# Fitting an antibody to a Thermococcaceae nucleotidyl transferase domain

The surface this antibody covers is mostly helical, with an adjoining loop and a short piece of strand. It mixes charged side chains with alanines and leucines, and belongs to a polymerase nucleotidyl transferase domain-containing protein from Thermococcaceae.

Target sequence: MNSREKLIKELIERGRKQYLMIKNYHLYLPSIKKACEKIFGNCEVYVFGSVLTGKFTAGSDVDLLIKVPNPPKSLRAKAEVEAKIEELAGLPDYHPFEFHIVDEEGFKWYVEKLKIKLKRVS

Starting antibody Fv: VH: EVQLVQSGAEVKKPGESLKISCKGSGYNFNLRIVGWVRQMPGKGLEWMGIIYFRQGAARYSPSFQGQVTISADKSITTAYLQWSSLKASDTAMYYCARGMLIDLSWEFDLWGQGTLVTVSS VL: DIVMTQTPLSSPVTLGQPASISCRSSQSLENINGINFLSWLQQRPGQPPRLLIYEASNRASGVPDRFSGSGAGTDFTLKISRVEAEDVGVYYCMQSIQYPFTFGGGTKVEIK

Computed backbone of the complex, before any changes:
Amino acid sequence: MNSREKLIKELIERGRKQYLMIKNYHLYLPSIKKACEKIFGNCEVYVFGSVLTGKFTAGSDVDLLIKVPNPPKSLRAKAEVEAKIEELAGLPDYHPFEFHIVDEEGFKWYVEKLKIKLKRVS
Amino acid sequence: EVQLVQSGAEVKKPGESLKISCKGSGYNFNLRIVGWVRQMPGKGLEWMGIIYFRQGAARYSPSFQGQVTISADKSITTAYLQWSSLKASDTAMYYCARGMLIDLSWEFDLWGQGTLVTVSS
Amino acid sequence: DIVMTQTPLSSPVTLGQPASISCRSSQSLENINGINFLSWLQQRPGQPPRLLIYEASNRASGVPDRFSGSGAGTDFTLKISRVEAEDVGVYYCMQSIQYPFTFGGGTKVEIK
Repeated sequence: MNSREKLIKELIERGRKQYLMIKNYHLYLPSIKKACEKIFGNCEVYVFGSVLTGKFTAGSDVDLLIKVPNPPKSLRAKAEVEAKIEELAGLPDYHPFEFHIVDEEGFKWYVEKLKIKLKRVS
Repeated sequence: EVQLVQSGAEVKKPGESLKISCKGSGYNFNLRIVGWVRQMPGKGLEWMGIIYFRQGAARYSPSFQGQVTISADKSITTAYLQWSSLKASDTAMYYCARGMLIDLSWEFDLWGQGTLVTVSS
Repeated sequence: DIVMTQTPLSSPVTLGQPASISCRSSQSLENINGINFLSWLQQRPGQPPRLLIYEASNRASGVPDRFSGSGAGTDFTLKISRVEAEDVGVYYCMQSIQYPFTFGGGTKVEIK
């Protein structure tokens, strides 16, 4: 198999694995919630978006709304928190989860402005 | 086995650019945070900066801010340290290290072999 | 930035005798849960750094039990109960409680 064929095969496999993670997103939620609880103490985790409607592709995200008392306030602080969540939850380098980390006011913004149906994680 | 493999030694002249690499490899390898550490000849260790690998967000120690660029290519599990214009004072050994989260602290228990950079006229 | 101060700068030791290295930080390294974000690294001549102790007192995998760490807050100690020839090198403390992470100046352990 030449270098180009090998790369194409790896990209297809990566896409297939991401699609399977999206389809089976519920299997990852307990460990993600546990990670957030360790970082923040109290947290509430919700799922929204295309994963709830079943209208998703390998390029889709699994959108998580995470309500915590003290969310990160800068892009660098957010990057650190996300890296800690990923490590604690054992997520692979390529994963479909999108973390929307907010306080109570930000949570109200999502609910009131976006009017998106949320599914609470336990 | 998990490893960090750095690019080879470099001999450069002042004013030249340079990009050195740190590649992670091994079964079930995940790279969350990578740091770069400088050791000048006969001197101690200095943190230069870190990068959150998936996010691509770099943080620099104050004395290195604006002096180097830390970047990552997630697709090949590689971190980079880059100079746009080398100085003779950049002559040093450069180590990369991967952080693993234990409890809530980053612990750097995996280190590359080092890259010797020599900058002289 | 948190300043890390190590003493002594050099510790010549007779084989089989103890060595003790002190590290002091300009700010507490203890988080709200009582965990001290202090590590000790060993660098043997010509080698990359190696993690010895994490969270002030926990030995990393493969580290002999003659190495022990203690302390809390701003004052920390690394002890080698019986120095062996392979322990020659430079020892660094490092804090990871806040960015930027910082090292102590190092302590050279050598056989006299």

All structures and outcomes here are computed, not measured. H: and L: mark the antibody's heavy and light chains, and residues without a prefix are the target's. Numbering runs sequentially along each chain. Each step mutates the parent, the best design so far, and is compared with it.

## 1. H:N30->R + H:Q55->S + H:L101->Q + H:D103->K

H:N30 grazes P92 and D93, while H:Q55 rests on A79 and hydrogen-bonds to E86. H:L101 lies against K84, E87 and L88, and H:D103 forms a salt bridge with K38. What happens when all four change?

Predicted binding is greatly reduced, and no reliable pose emerges, so the parent stays. Lysine facing K38 could be repelled, but the mutations cannot be judged separately.

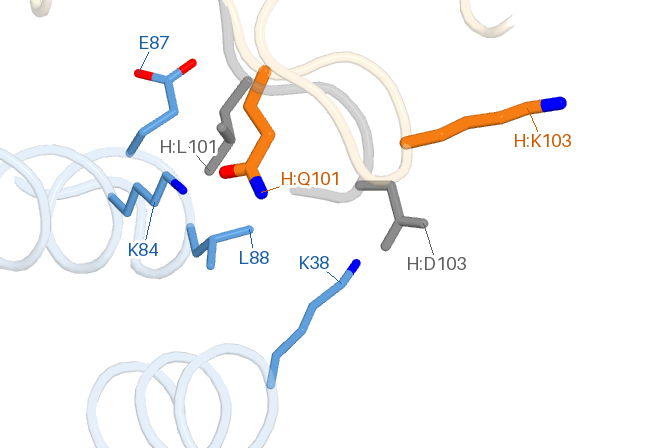
H:L101->Q + H:D103->K laid onto the parent's pose near K38, K84, E87 and L88, with old side chains gray, new ones orange and target residues blue. The close-ups each come from a single predicted structure, whose polar contacts are dashed; the text counts only contacts that most of the models share.

## 2. H:L101->V

Can valine, also hydrophobic, stand in for the CDR-H3 leucine that meets K84, E87 and L88?

The swap sharply reduces predicted binding and is discarded. The variant cannot be placed with confidence. Valine is shorter and branches nearer the backbone, so it may not reach L88 and the hydrocarbon stems of the charged residues.

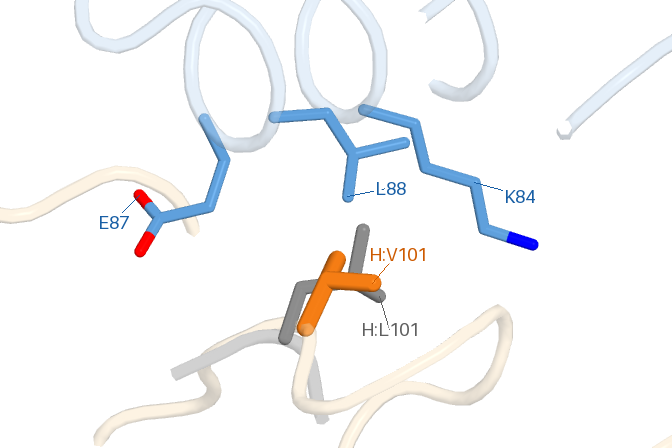
H:L101->V beside K84, E87 and L88.

## 3. H:Y52->R

In CDR-H2, H:Y52 covers A79, E80 and A83. How does arginine fare beside a glutamate and two alanines?

Predicted binding is much reduced, and tyrosine stays. There is no dependable pose to inspect, but a flat ring plausibly covers the alanines better than a flexible, charged chain does.

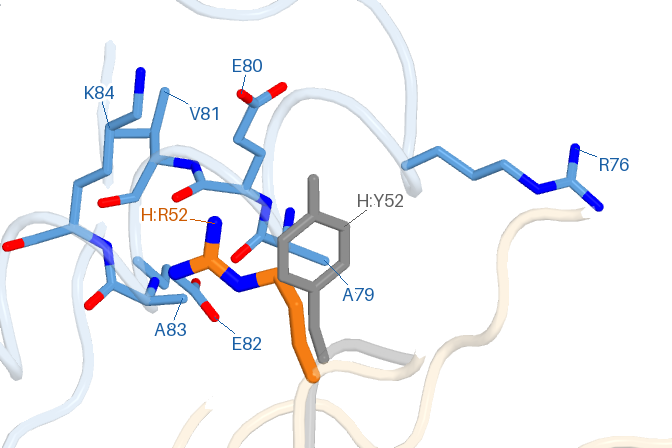
H:Y52->R laid onto the parent's pose near A79, E80 and A83.

## 4. H:N30->Y + H:L31->I + H:Y52->R + H:M100->F

Three of these positions make only glancing contact: H:N30 with P92 and D93, H:L31 with D93, and H:M100 with E87. What if they change along with the tyrosine over A79, E80 and A83?

The set is dropped, with predicted binding strongly reduced and the pose uncertain. H:Y52->R was damaging alone and may suffice to explain this.

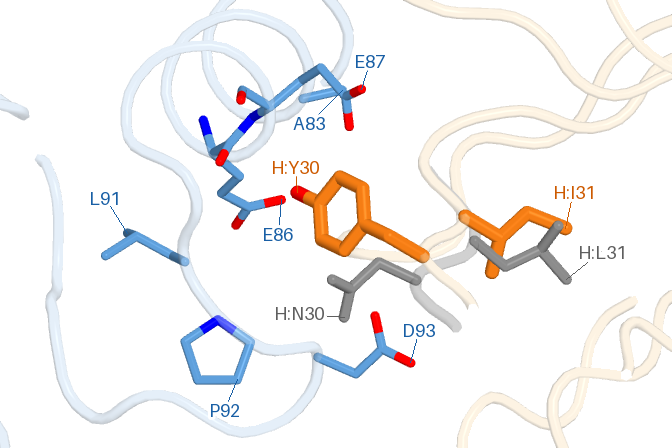
H:N30->Y + H:L31->I overlaid on the parent's pose near L91, P92 and D93.

## 5. H:W106->V

H:W106 in CDR-H3 presses against A83 and K84. How does a smaller hydrophobic residue do there?

Valine greatly reduces predicted binding, so tryptophan remains. No convincing complex forms in the model, probably because valine cannot replace the broad face that the indole offers the helix.

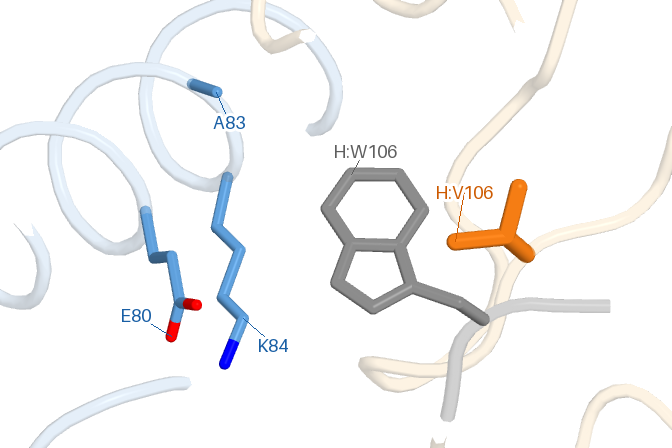
H:W106->V beside E80, A83 and K84.

## 6. H:Y52->N + H:R54->T + H:R59->Q + H:L101->Y

H:R54 pairs with E86 and hydrogen-bonds to D93 and H95, while H:R59 leans on R76 and pairs with E80. H:Y52 and H:L101 cover the helix between A79 and L88. What comes of putting neutral polar groups at all four?

Predicted binding is heavily reduced, and the parent stands. The pose is unresolved. Removing positive charges from beside glutamates is a plausible cost, though altered packing could matter as much.

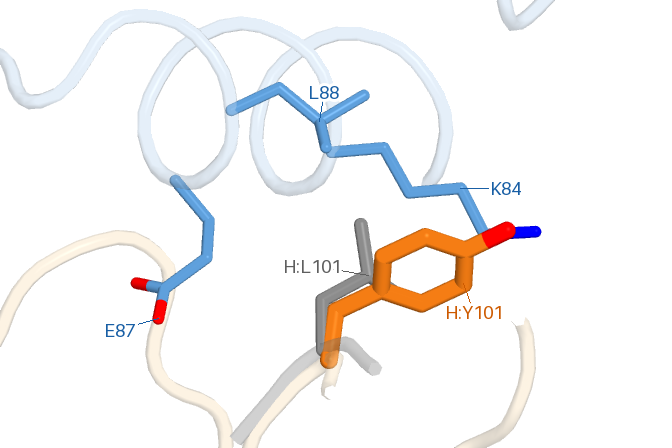
H:L101->Y overlaid on the parent's pose near K84, E87 and L88.

## 7. H:R32->Y

H:R32 in CDR-H1 lies along E86 and E87, forms salt bridges with E87 and D93, and hydrogen-bonds to the backbones of E86 and L91. Can tyrosine take its place?

This mutation alone sharply reduces predicted binding and is not kept. No trustworthy pose results. This acidic spot probably needs arginine's charge and multiple hydrogen-bond donors.

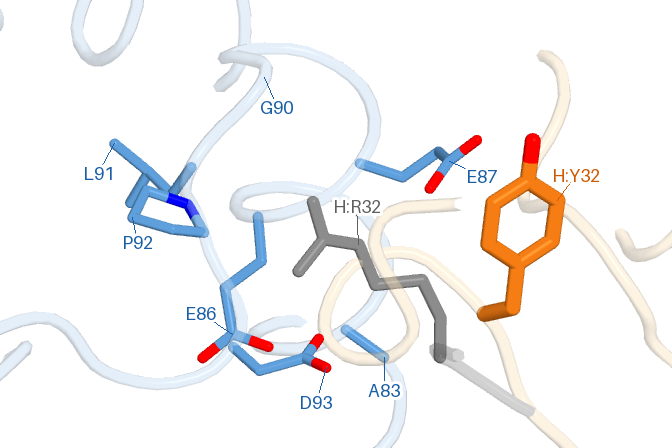
H:R32->Y laid onto the parent's pose near E86, E87, L91 and D93.

## 8. H:L31->Q + H:R32->Y + H:R54->Q + H:Q55->L

H:L31 brushes D93, H:R32 bridges E87 and D93, and both H:R54 and H:Q55 bond to E86. How does the interface respond to replacing them together?

Predicted binding is greatly reduced, with no settled pose, and the parent is retained. H:R32->Y could account for this by itself, and removing the partners of E86 may add to the loss.

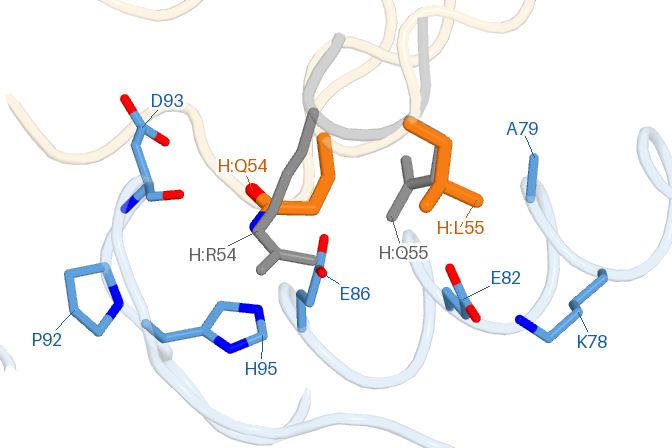
H:R54->Q + H:Q55->L overlaid on the parent's pose near A79, E86, D93 and H95.

## 9. H:Y52->F + H:L101->Q

What if the ring over A79, E80 and A83 gives up its hydroxyl, while the leucine against K84, E87 and L88 becomes polar?

The pair strongly reduces predicted binding and is set aside. Its placement is unreliable. Step 2 makes the loss of leucine a reasonable suspect, but the hydroxyl may also count.

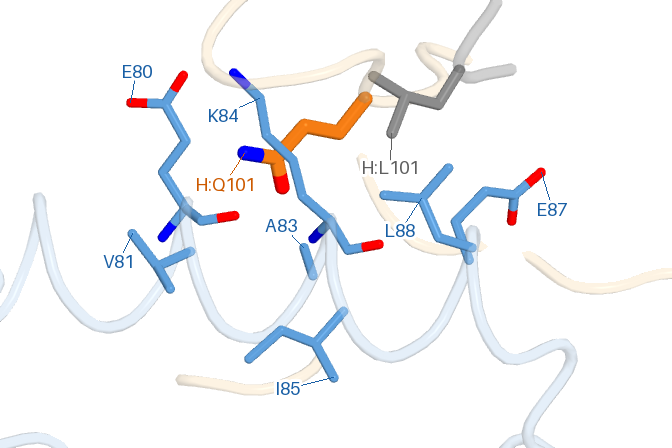
H:L101->Q laid onto the parent's pose near K84, E87 and L88.

## 10. H:F29->Y + H:Y52->F + H:L101->P + H:D103->I

H:F29 skims D93, H:Y52 and H:L101 sit on the helix from A79 to L88, and H:D103 pairs with K38. Where does this combination lead?

Predicted binding is far reduced, leaving the parent in place and no credible pose. Proline may distort CDR-H3, and isoleucine cannot form a salt bridge, but neither effect is isolated.

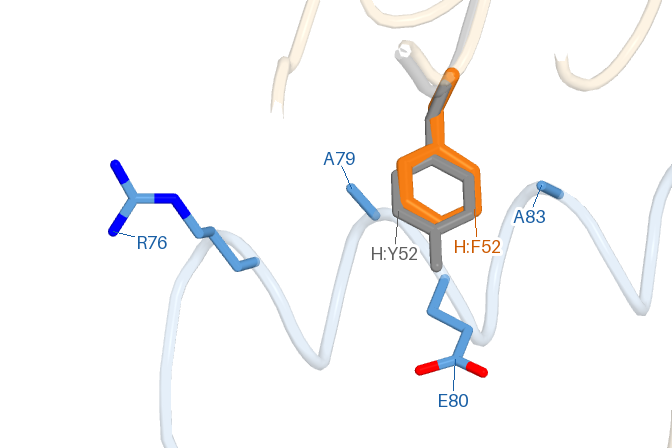
H:Y52->F overlaid on the parent's pose near R76, A79, E80 and A83.

## 11. H:A58->T

H:A58 hydrogen-bonds to R76 through its own backbone. Does its side chain matter?

Threonine greatly improves predicted binding, and this variant becomes the parent. The bond to R76 persists. Elsewhere, H:N30 settles against P92 and bonds to the backbone of D93, and the H:L31 backbone also bonds to D93. H:Y52 loses contact with A83, and H:R59 loses its salt bridge to E80.

Threonine adds no contact itself, so the local picture does not explain the gain. Its branched side chain may steady CDR-H2 and shift how the antibody sits.

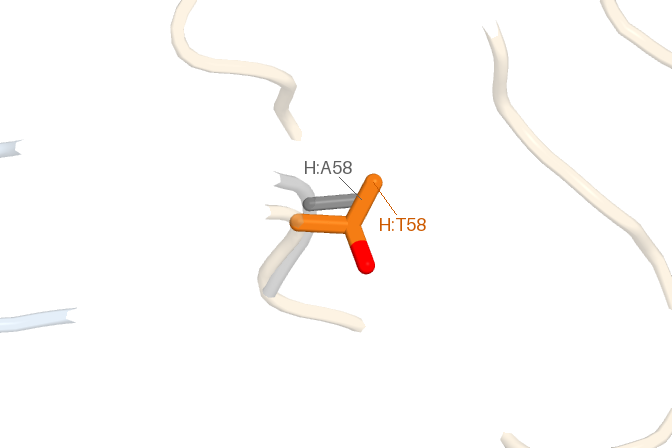
H:A58->T, with no target residue close enough to be drawn.

## 12. H:G99->L + H:M100->R

H:G99 has no lasting contact with the target, and H:M100 only brushes E87. What do added bulk and charge do in CDR-H3?

Predicted binding is improved, and both mutations join the parent. H:R100 lies against E87 and forms a salt bridge with it. H:I33 now meets A83, H:R54 bonds to the F97 backbone, and H:Q55 bonds to E82. H:N30 loses its recent contacts, and H:R32 its bond to the E86 backbone.

Charge pairing is the likeliest reason, although leucine may help by stiffening the loop.

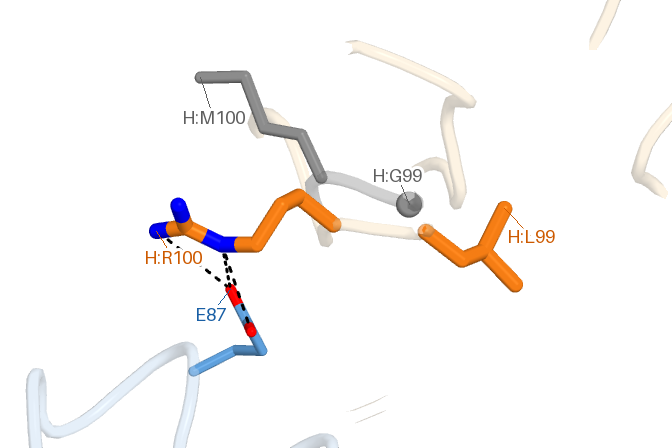
H:G99->L + H:M100->R beside E87.

## 13. H:N30->T + L:I35->V

H:N30 now only skirts L91, P92 and D93, and L:I35 has no steady partner on the target. What do threonine and valine bring?

They leave predicted binding essentially unchanged and are not adopted. H:T30 rests on D93, while H:Q55 stops packing against E82, so small effects may cancel.

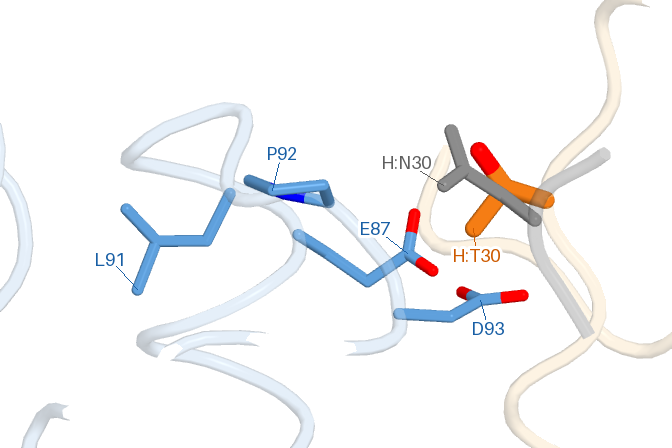
H:N30->T near E87, L91, P92 and D93.

## 14. H:L31->I + H:L104->Y

H:L31 bonds to D93 through its backbone, and H:L104 leans on K38. What follows from replacing both leucines?

Predicted binding is about unchanged, so the parent stays. Both contacts survive, plausibly because isoleucine offers the same backbone and tyrosine can also lie along a lysine.

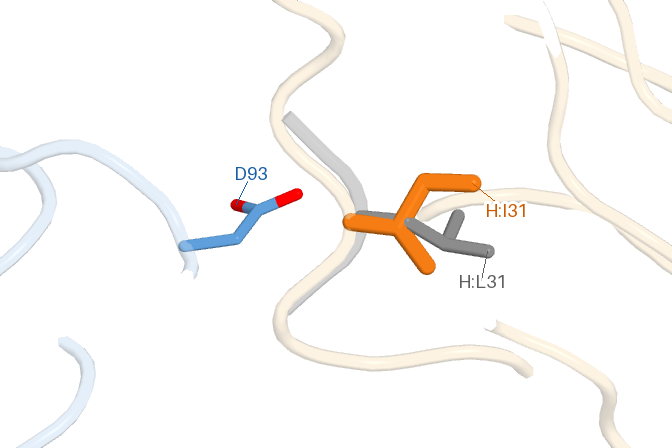
H:L31->I beside D93.

## 15. H:N30->T + H:L31->I + H:V34->L + H:A57->V

H:N30 grazes L91, P92 and D93, and the H:L31 backbone bonds to D93. H:V34 makes no stable target contact, while H:A57 just reaches L75, R76 and A79. How do these modest changes add up?

Together they improve predicted binding, and all are kept. H:V57 fits against R76 and A79, H:T30 rests on D93, and H:I31 retains the backbone bond. H:R32 regains its bond to the E86 backbone, while packing is lost between H:Q55 and E82 and between H:R100 and E87.

The mutations at H:30 and H:31 appeared in neutral steps, which points toward valine's fuller contact with the helix. An internal effect of H:V34->L, or of the combination, remains possible.

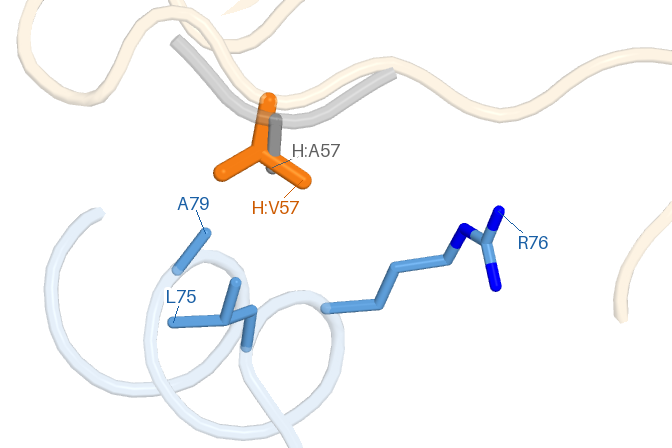
H:A57->V near L75, R76 and A79.

## The resulting design

The best design carries H:N30->T + H:L31->I + H:V34->L + H:A57->V + H:A58->T + H:G99->L + H:M100->R. Its predicted binding is greatly improved over the start, and its interface is modelled with confidence.

Final sequence: VH: EVQLVQSGAEVKKPGESLKISCKGSGYNFTIRILGWVRQMPGKGLEWMGIIYFRQGVTRYSPSFQGQVTISADKSITTAYLQWSSLKASDTAMYYCARLRLIDLSWEFDLWGQGTLVTVSS VL: DIVMTQTPLSSPVTLGQPASISCRSSQSLENINGINFLSWLQQRPGQPPRLLIYEASNRASGVPDRFSGSGAGTDFTLKISRVEAEDVGVYYCMQSIQYPFTFGGGTKVEIK

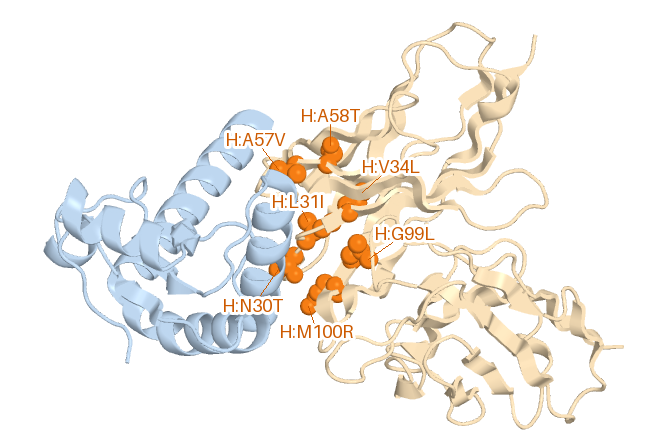
The final complex, with the target pale blue, the binder pale orange and side chains that differ from the start as orange spheres.

## What this target wants

The predictions favor arginines facing the acidic patch: H:R32 at E87 and D93, H:R54 at E86, and H:R100 at E87. Of these, only H:R32 is tested alone. Along the helix they favor large packing surfaces, with H:Y52 and H:W106 around A83 and H:L101 reaching L88. In the final model, both aromatic residues and L:Y99 also hydrogen-bond to E80, and acidic H:D103 pairs with K38.

Near R76, the predictions favor small branched residues: threonine at H:58 and, less certainly, valine at H:57. H:30, H:31 and H:104 appear to tolerate threonine, isoleucine and tyrosine respectively. The clearest changes to avoid are shrinking H:L101 or H:W106 to valine, putting arginine at H:52, and trading H:R32 for tyrosine. The predicted gains come from keeping these anchors and adjusting the lightly engaged positions around them.